Client: My target is a Cyclophilin TM1367-like domain-containing protein from Chloroflexota: MTTIRIQIDEIEIYGTLDDSDTANAVVSVFPFSSSFNTWGDEIYFPIPIELDITNGQEVVLEGDIAYWPPGNALCIFYGQTPASRDGEIRAASEVSVIGSIQGDIQVLKSVNKRATINIELS

My starting design is a 76-residue minibinder: NRIRHQLSEFEETVREAEEEAEYLGMSLALLRAVKRKLEELLEEARAEGDGRLARRIERAIRRFERVIRLYEELAR

The two are predicted to dock like this:
């Protein structure tokens, strides 16, 4: 388990990543900074790795951190997306969930879309 | 209904992409993924016999295709 610190402007939150091969590959690019996009209550941004996943999922949980192969992206889900239905949280296509945010993720609903996301080992 | 709700959410996605052309890389992968979901919604609308909704979804798909082509040109 790896603890990470995520900072966007004055928002600072923490997450944990599991010990999967996907998570370990993602950790290897930290510290990492990027612009990001939102899609409903999802933040996503490209990372410089290309991974296949074989047992992904579309429906995720609030707070999940996931890798999304079509965009080579790391995703953070903090609520519903445009693909969500019936109270679920749903990615645009299958993702590999590799961790979760700790604490109050609702602060992410007010992020400045033009900010930089910064992630480092904590 | 569910199909109309999802269509409206996906139309917002393309509107945002049109406004944010300067933030290109991630939008292309997302637009392609959402276009596939629209194709599924089109099949569902046709199966329900809702021809008006089906034509609205067809127009949304063409709008996505146009923006996808624009992003592909800009990514060259």
């Amino acid at each position: 388990m790896t603890t990470i610190r995520i900072q966007i402007d004055e928002i600072e939150i923490y997450g944990t990543l599991d010990d999967s091969d996907t998570a370990n590959a993602v950790v290897s690019v930290f510290p990492f900074s990027s612009s990001f996009n939102t899609w409903g209550d999802e933040i996503y941004f490209p990372i410089p790795i290309e991974l296949d996943i074989t047992n992904g999922q579309e429906v995720v949980l609030e707070g999940d951190i996931a890798y999304w192969p079509p965009g080579n992206a790391l995703c953070i889900f903090y609520g519903q997306t445009p693909a969500s239905r019936d109270g679920e949280i749903r990615a645009a296509s299958e993702v590999s969930v590799i961790g979760s945010i700790q604490g109050d993720i609702q602060v992410l609903k007010s992020v400045n879309k033009r900010a930089t996301i910064n992630i480092e080992l904590s | 209904n569910r199909i109309r709700h999802q269509l409206s959410e996906f139309e917002e996605t393309v509107r945002e992409a049109e406004e944010e052309a300067e933030y290109l890389g991630m939008s292309l992968a997302l637009l392609r993924a959402v276009k596939r979901k629209l194709e599924e919604l089109l099949e569902e609308a046709r199966a329900e016999g809702d021809g008006r909704l089906a034509r609205r979804i067809e127009r949304a798909i063409r709008r996505f295709e146009r923006v996808i082509r624009l992003y592909e040109e800009l990514a060259r």

Where do they meet?

Consultant: The binder's first helix lies against target W39, P82 and A83. Its second helix covers target W39, Y44, W68, P70 and A92 and forms a salt bridge with E58. All structures and binding effects here are computed rather than measured, so they may be mistaken.

Client: Does binding survive V34F intact?

Consultant: No, it is predicted to weaken. Binder V34, in the second helix, rests against target W39. With phenylalanine, no reliable binding arrangement emerges, perhaps because the ring needs too much room.

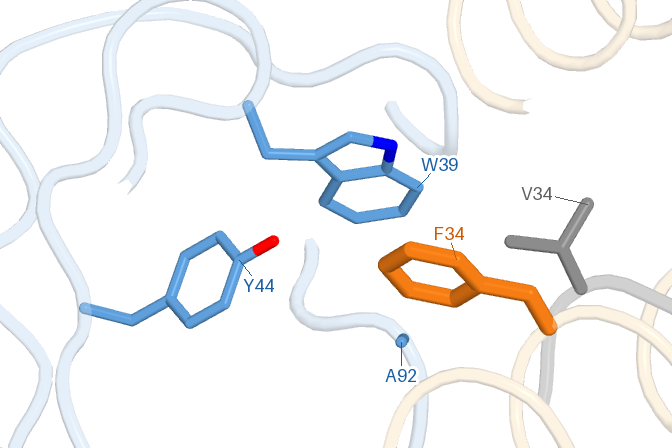
V34F near target W39, Y44 and A92, with the old side chain gray, the new one orange and target residues blue. Throughout, dashed lines are the polar contacts of just the one model drawn; the text goes by what most predictions agree on, which may be fewer bonds.

Client: Is the candidate with M26V, A29L and K37N a gain or a loss?

Consultant: A predicted loss. Originally, binder loop residue M26 grazes target N37 and Y44, binder A29 meets target W68 and P70, and binder K37 pairs with target E58. The candidate's placement is uncertain, and no single change can be blamed.

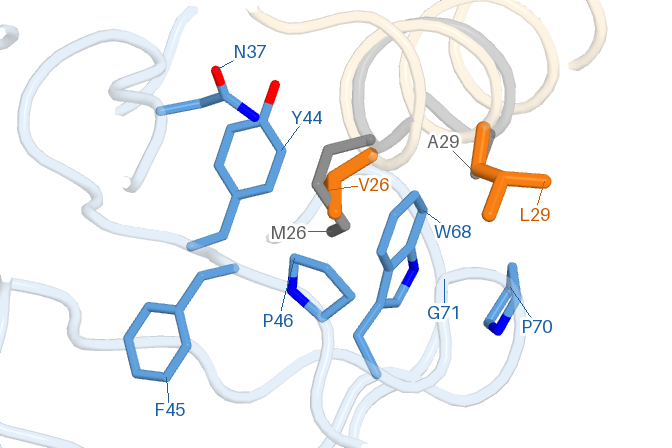
M26V and A29L near target N37, Y44, W68 and P70.

Client: Does the Q6H candidate hold on as well as before?

Consultant: Yes, about as well, by prediction. Binder Q6, in the first helix, hydrogen-bonds to the backbone of target A83. Histidine makes no lasting contact, so that bond seems dispensable in this setting. The starting design remains the current lead.

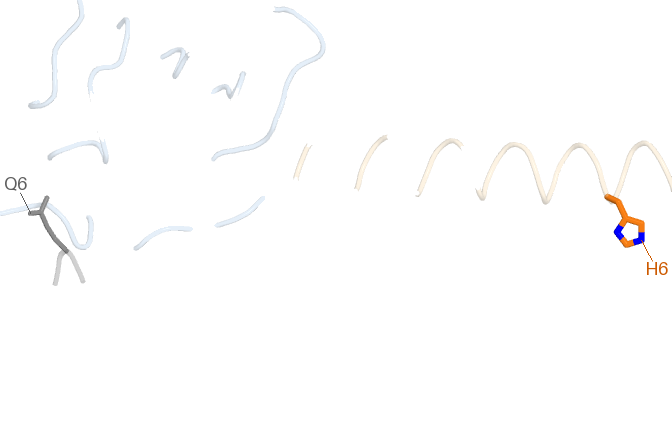
Q6H, with the old binder laid onto the new pose and no target residue close enough to draw.

Client: Is R2Y predicted to strengthen or weaken binding?

Consultant: To strengthen it. Binder R2, in the first helix, puts a positive charge beside target R85. Tyrosine instead lies against that arginine and hydrogen-bonds to it, plausibly replacing repulsion with attraction. This becomes the current lead.

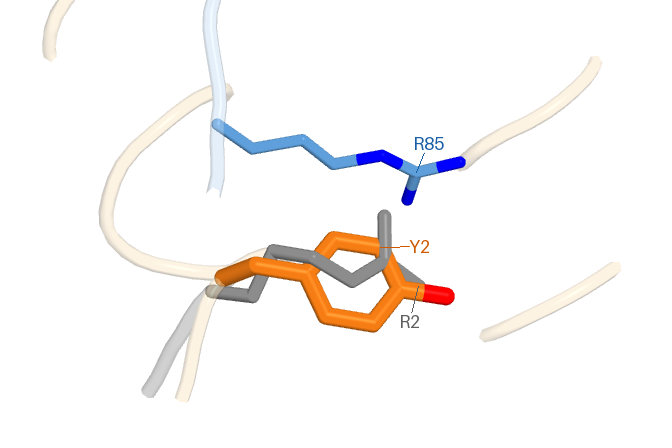
R2Y beside target R85.

Client: With T13W added, would the binder hold on more firmly?

Consultant: No, its expected grip is about the same. Binder T13, in the first helix, touches and hydrogen-bonds to target W39. Tryptophan keeps only the packing, its larger surface possibly offsetting the lost bond. The change is not kept.

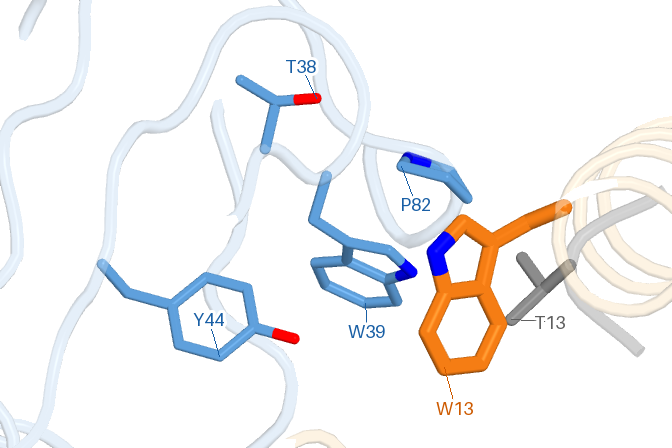
T13W near target T38, W39, Y44 and P82.

Client: Is K37R a neutral change?

Consultant: No, it is predicted to be detrimental. Binder K37, in the second helix, pairs with target E58 while lying against A83 and A92. Arginine keeps the salt bridge and bonds to the backbone of target A91, but loses that packing. Charge alone seems insufficient, and lysine stays.

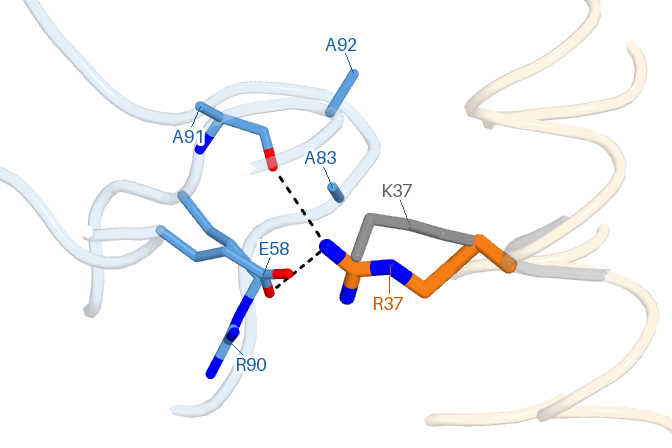
K37R near target E58, A83, A91 and A92.

Client: Does binding survive K37E intact?

Consultant: No, modelled binding weakens. Glutamate replaces the salt bridge with a negative charge beside target E58, which probably repels it. Lysine's packing disappears too, and binder A33 leaves target A92.

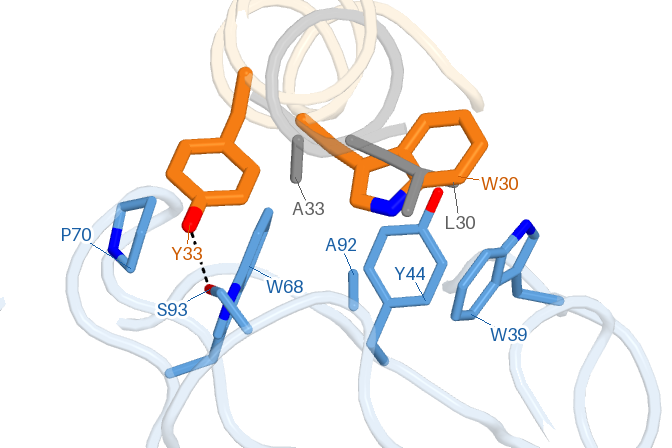
Client: Is L30T a gain or a loss?

Consultant: Before that one, a correction to the order: the F10M, L30W and A33Y candidate belongs just ahead of K37E, on the same current lead, and is a large predicted loss. Binder F10 normally meets target W39, P82 and A83, binder L30 meets target W39, Y44 and W68, and binder A33 meets target A92. The candidate has no dependable placement. Crowding is plausible, but the changes cannot be separated.

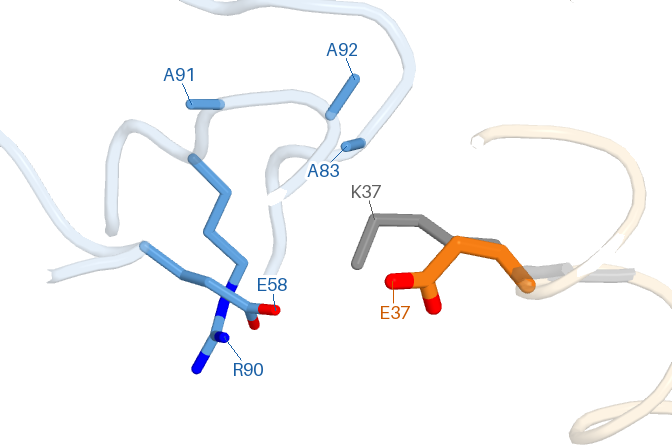
K37E near target E58, A83, R90 and A92.

Client: And L30T, then?

Consultant: A large predicted gain. Binder L30, in the second helix, sits among target W39, Y44 and W68. The smaller threonine still touches W39 and hydrogen-bonds to Y44. Binder Y23 also settles against target R114, and the backbone of binder L24 bonds to target N37, so a better-seated loop may contribute. The current lead now carries R2Y and L30T.

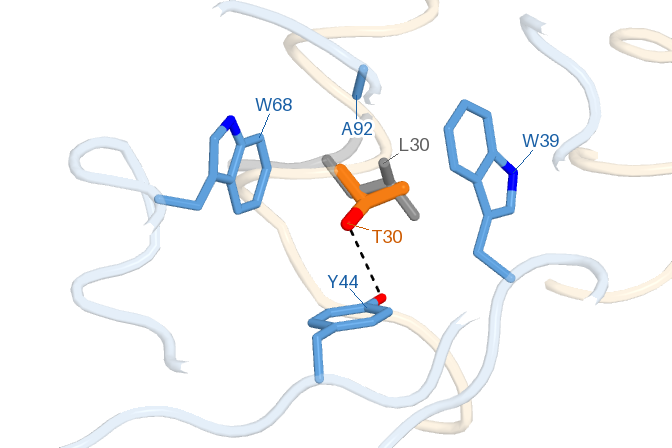
L30T near target W39, Y44, W68 and A92.

Client: On this lead, does the K37R candidate hold on as well as before?

Consultant: No, it is expected to hold far less well. Arginine again keeps the bridge to target E58 but gives up A83 and A92, and it lies near positively charged target R90. The backbones of binder L24 and G25 also lose their bonds to target N37.

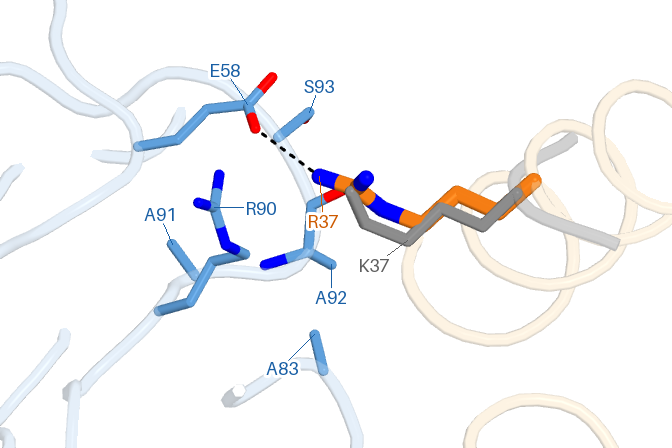
K37R near target E58, A83, R90 and A92.

Client: Are Y2L, T13V and V34F together predicted to strengthen or weaken binding?

Consultant: To weaken it greatly. In the current lead, binder Y2 leans on target R85, while binder T13 and V34 engage target W39. The candidate finds no convincing pose. V34F was unfavorable alone and may contribute, but the other changes could matter too.

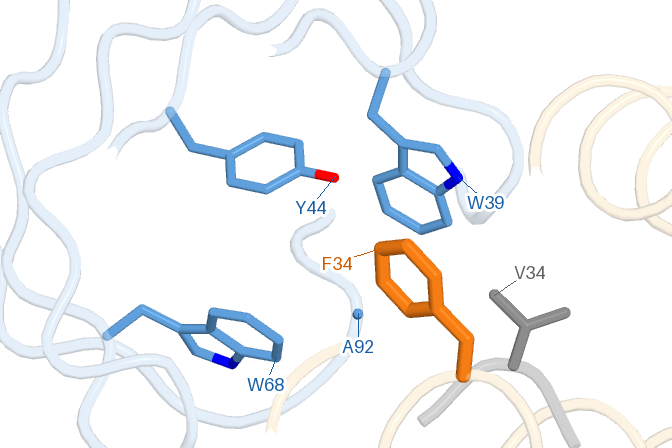
V34F near target W39, Y44, W68 and A92.

Client: With M26Y, would the binder hold on more firmly?

Consultant: No, far less firmly, according to the prediction. Both side chains reach from the binder's loop to target W39, although binder T13 stops packing there after the change. Those contacts do not explain so large a drop.

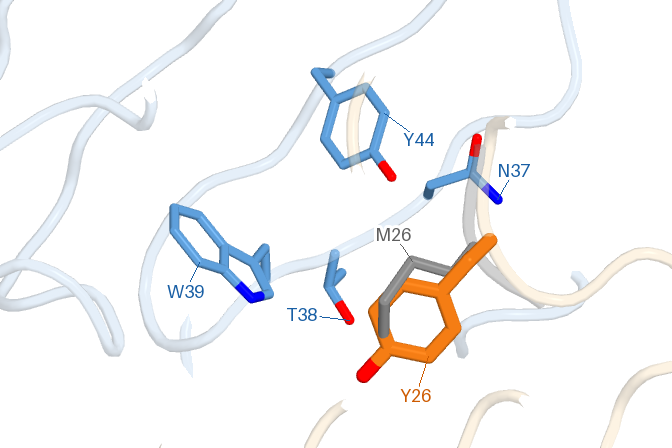
M26Y near target N37, T38, W39 and Y44.

Client: Is G25L neutral for binding?

Consultant: No, it is computed to be very detrimental. The backbone of binder G25 hydrogen-bonds to target N37, and with leucine the complex becomes uncertain. Glycine allows backbone angles that leucine resists, and this loop may need them.

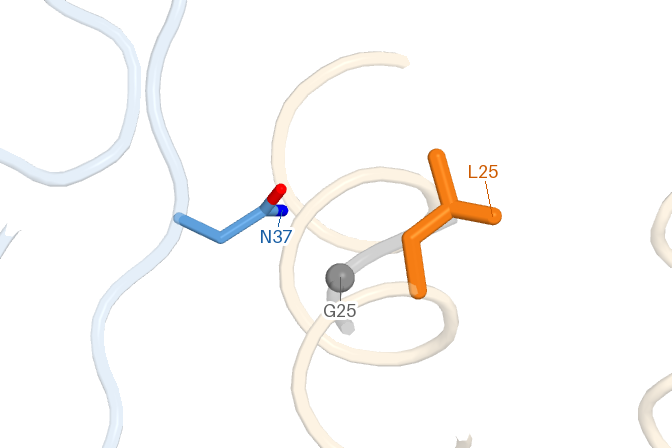
G25L near target N37, with the variant laid onto the earlier design's pose.

Client: Does binding survive Q6N intact?

Consultant: No, predicted binding falls sharply. In the current lead, binder Q6 bonds to the backbone of target P82, A83 and S84. Asparagine, one carbon shorter, only brushes target A83 and R85, and the binder loop's bonds to target N37 vanish. Its reach may be inadequate in this arrangement.

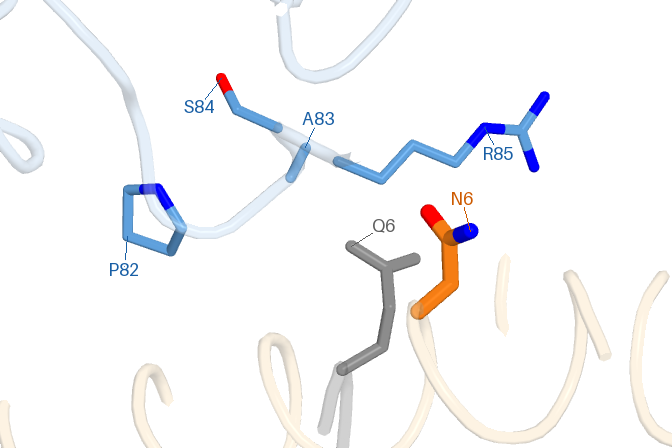
Q6N near target P82, A83, S84 and R85.

Client: Is Y23I a gain or a loss?

Consultant: A large loss in modelled binding. Binder loop residue Y23 lies against target R114, whereas isoleucine leaves no trustworthy pose. A flat ring may suit that arginine better, or help maintain the loop's shape.

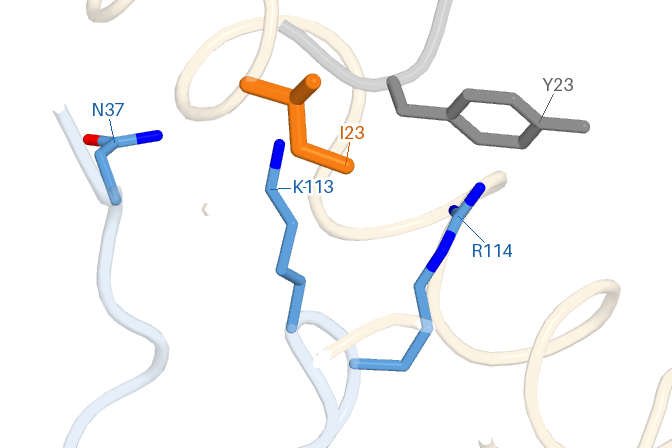
Y23I near target N37, K113 and R114, with the variant laid onto the earlier design's pose.

Client: Does the candidate with E9F, M26F and T30F hold on as well as before?

Consultant: No, its predicted hold is much weaker. Binder F9 touches target P82 as glutamate did, but binder F26 slips off target W39. Binder F30 meets target W39, Y44, W68 and A92 without threonine's hydrogen bond, and the binder's loop loses its packing against target R114 and backbone bonds to N37 and Y44. No change is isolated here.

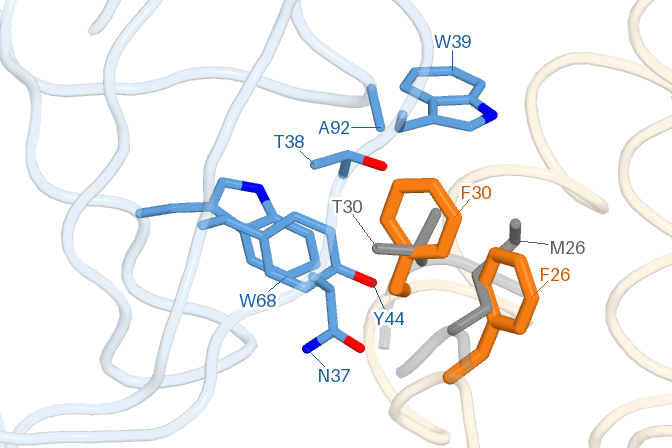
T30F and M26F near target N37, W39, Y44 and W68.

Client: Are Q6N, L24G and T30L together predicted to strengthen or weaken binding?

Consultant: To strengthen it greatly, making this the current lead. Binder N6 now bonds to the backbone of target P82 and S84 and rests on A83. Binder G24 loses leucine's backbone bond to target N37. Restored binder L30 trades a hydrogen bond for packing across target W39, Y44 and W68, and binder F10 regains W39.

Q6N alone was very unfavorable, and T30L undoes an earlier gain, so these effects seem to depend on context. Glycine might let the helices settle differently, but L24G is never tried alone and cannot take the credit.

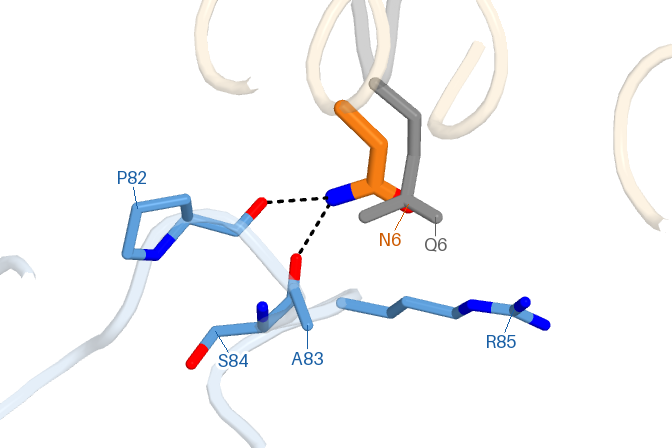
Q6N near target P82, A83, S84 and R85.

Client: With A29M, would the binder hold on more firmly?

Consultant: No, about as firmly, by prediction. Binder A29, in the second helix, touches target W68 and P70. Methionine also reaches target G71, but binder L30 and A33 lose W68, possibly cancelling any benefit. Alanine stays.

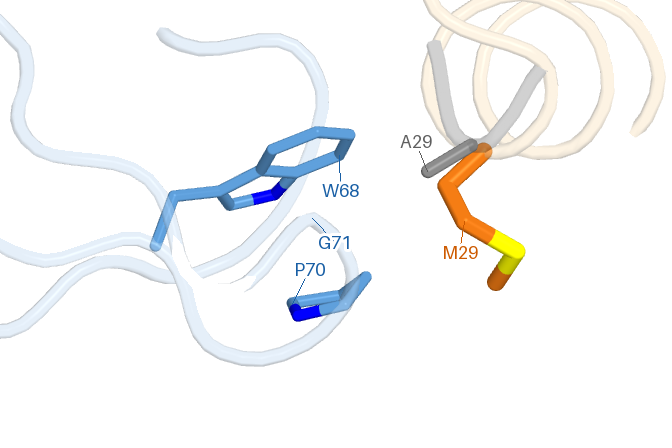
A29M near target W68, P70 and G71.

Client: Which design comes out best overall?

Consultant: The one carrying R2Y, Q6N and L24G. Its interface is confidently modelled, and its predicted binding is far better than the start's: NYIRHNLSEFEETVREAEEEAEYGGMSLALLRAVKRKLEELLEEARAEGDGRLARRIERAIRRFERVIRLYEELAR

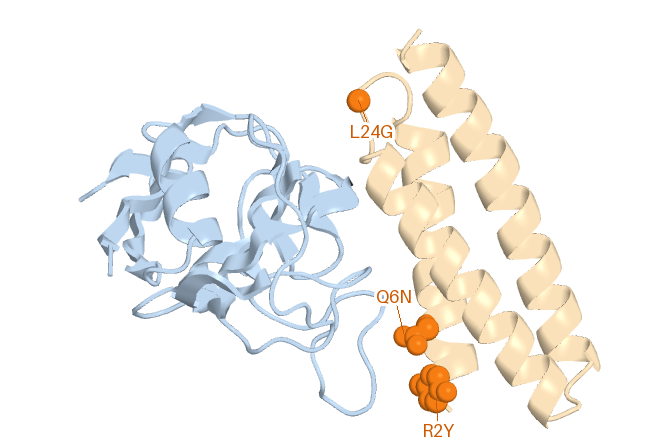
The final complex, with the target pale blue, the binder pale orange and side chains that differ from the start as orange spheres.

Client: What does this target want from a binder?

Consultant: The predictions favor a snug hydrophobic center. Binder F10, L30 and V34 gather around target W39, with binder T13 adding a hydrogen bond. Binder S27 and L30 cover target Y44, while small A29 and A33 suffice against target W68, P70 and A92. Leucine or threonine can suit binder position 30, depending on the other changes.

At the edges, they favor binder Y2 over a positive charge beside target R85, an amide at binder position 6 that reaches the target backbone around P82 to S84, and binder K37 for both packing and pairing with target E58.

They discourage arginine or glutamate at binder position 37, phenylalanine at 34, and the loop changes Y23I, G25L and M26Y. Large aromatics at position 30 also look unpromising, although they appear only in combinations. A change disfavored alone can still belong to a favored combination, so each needs judging in its context.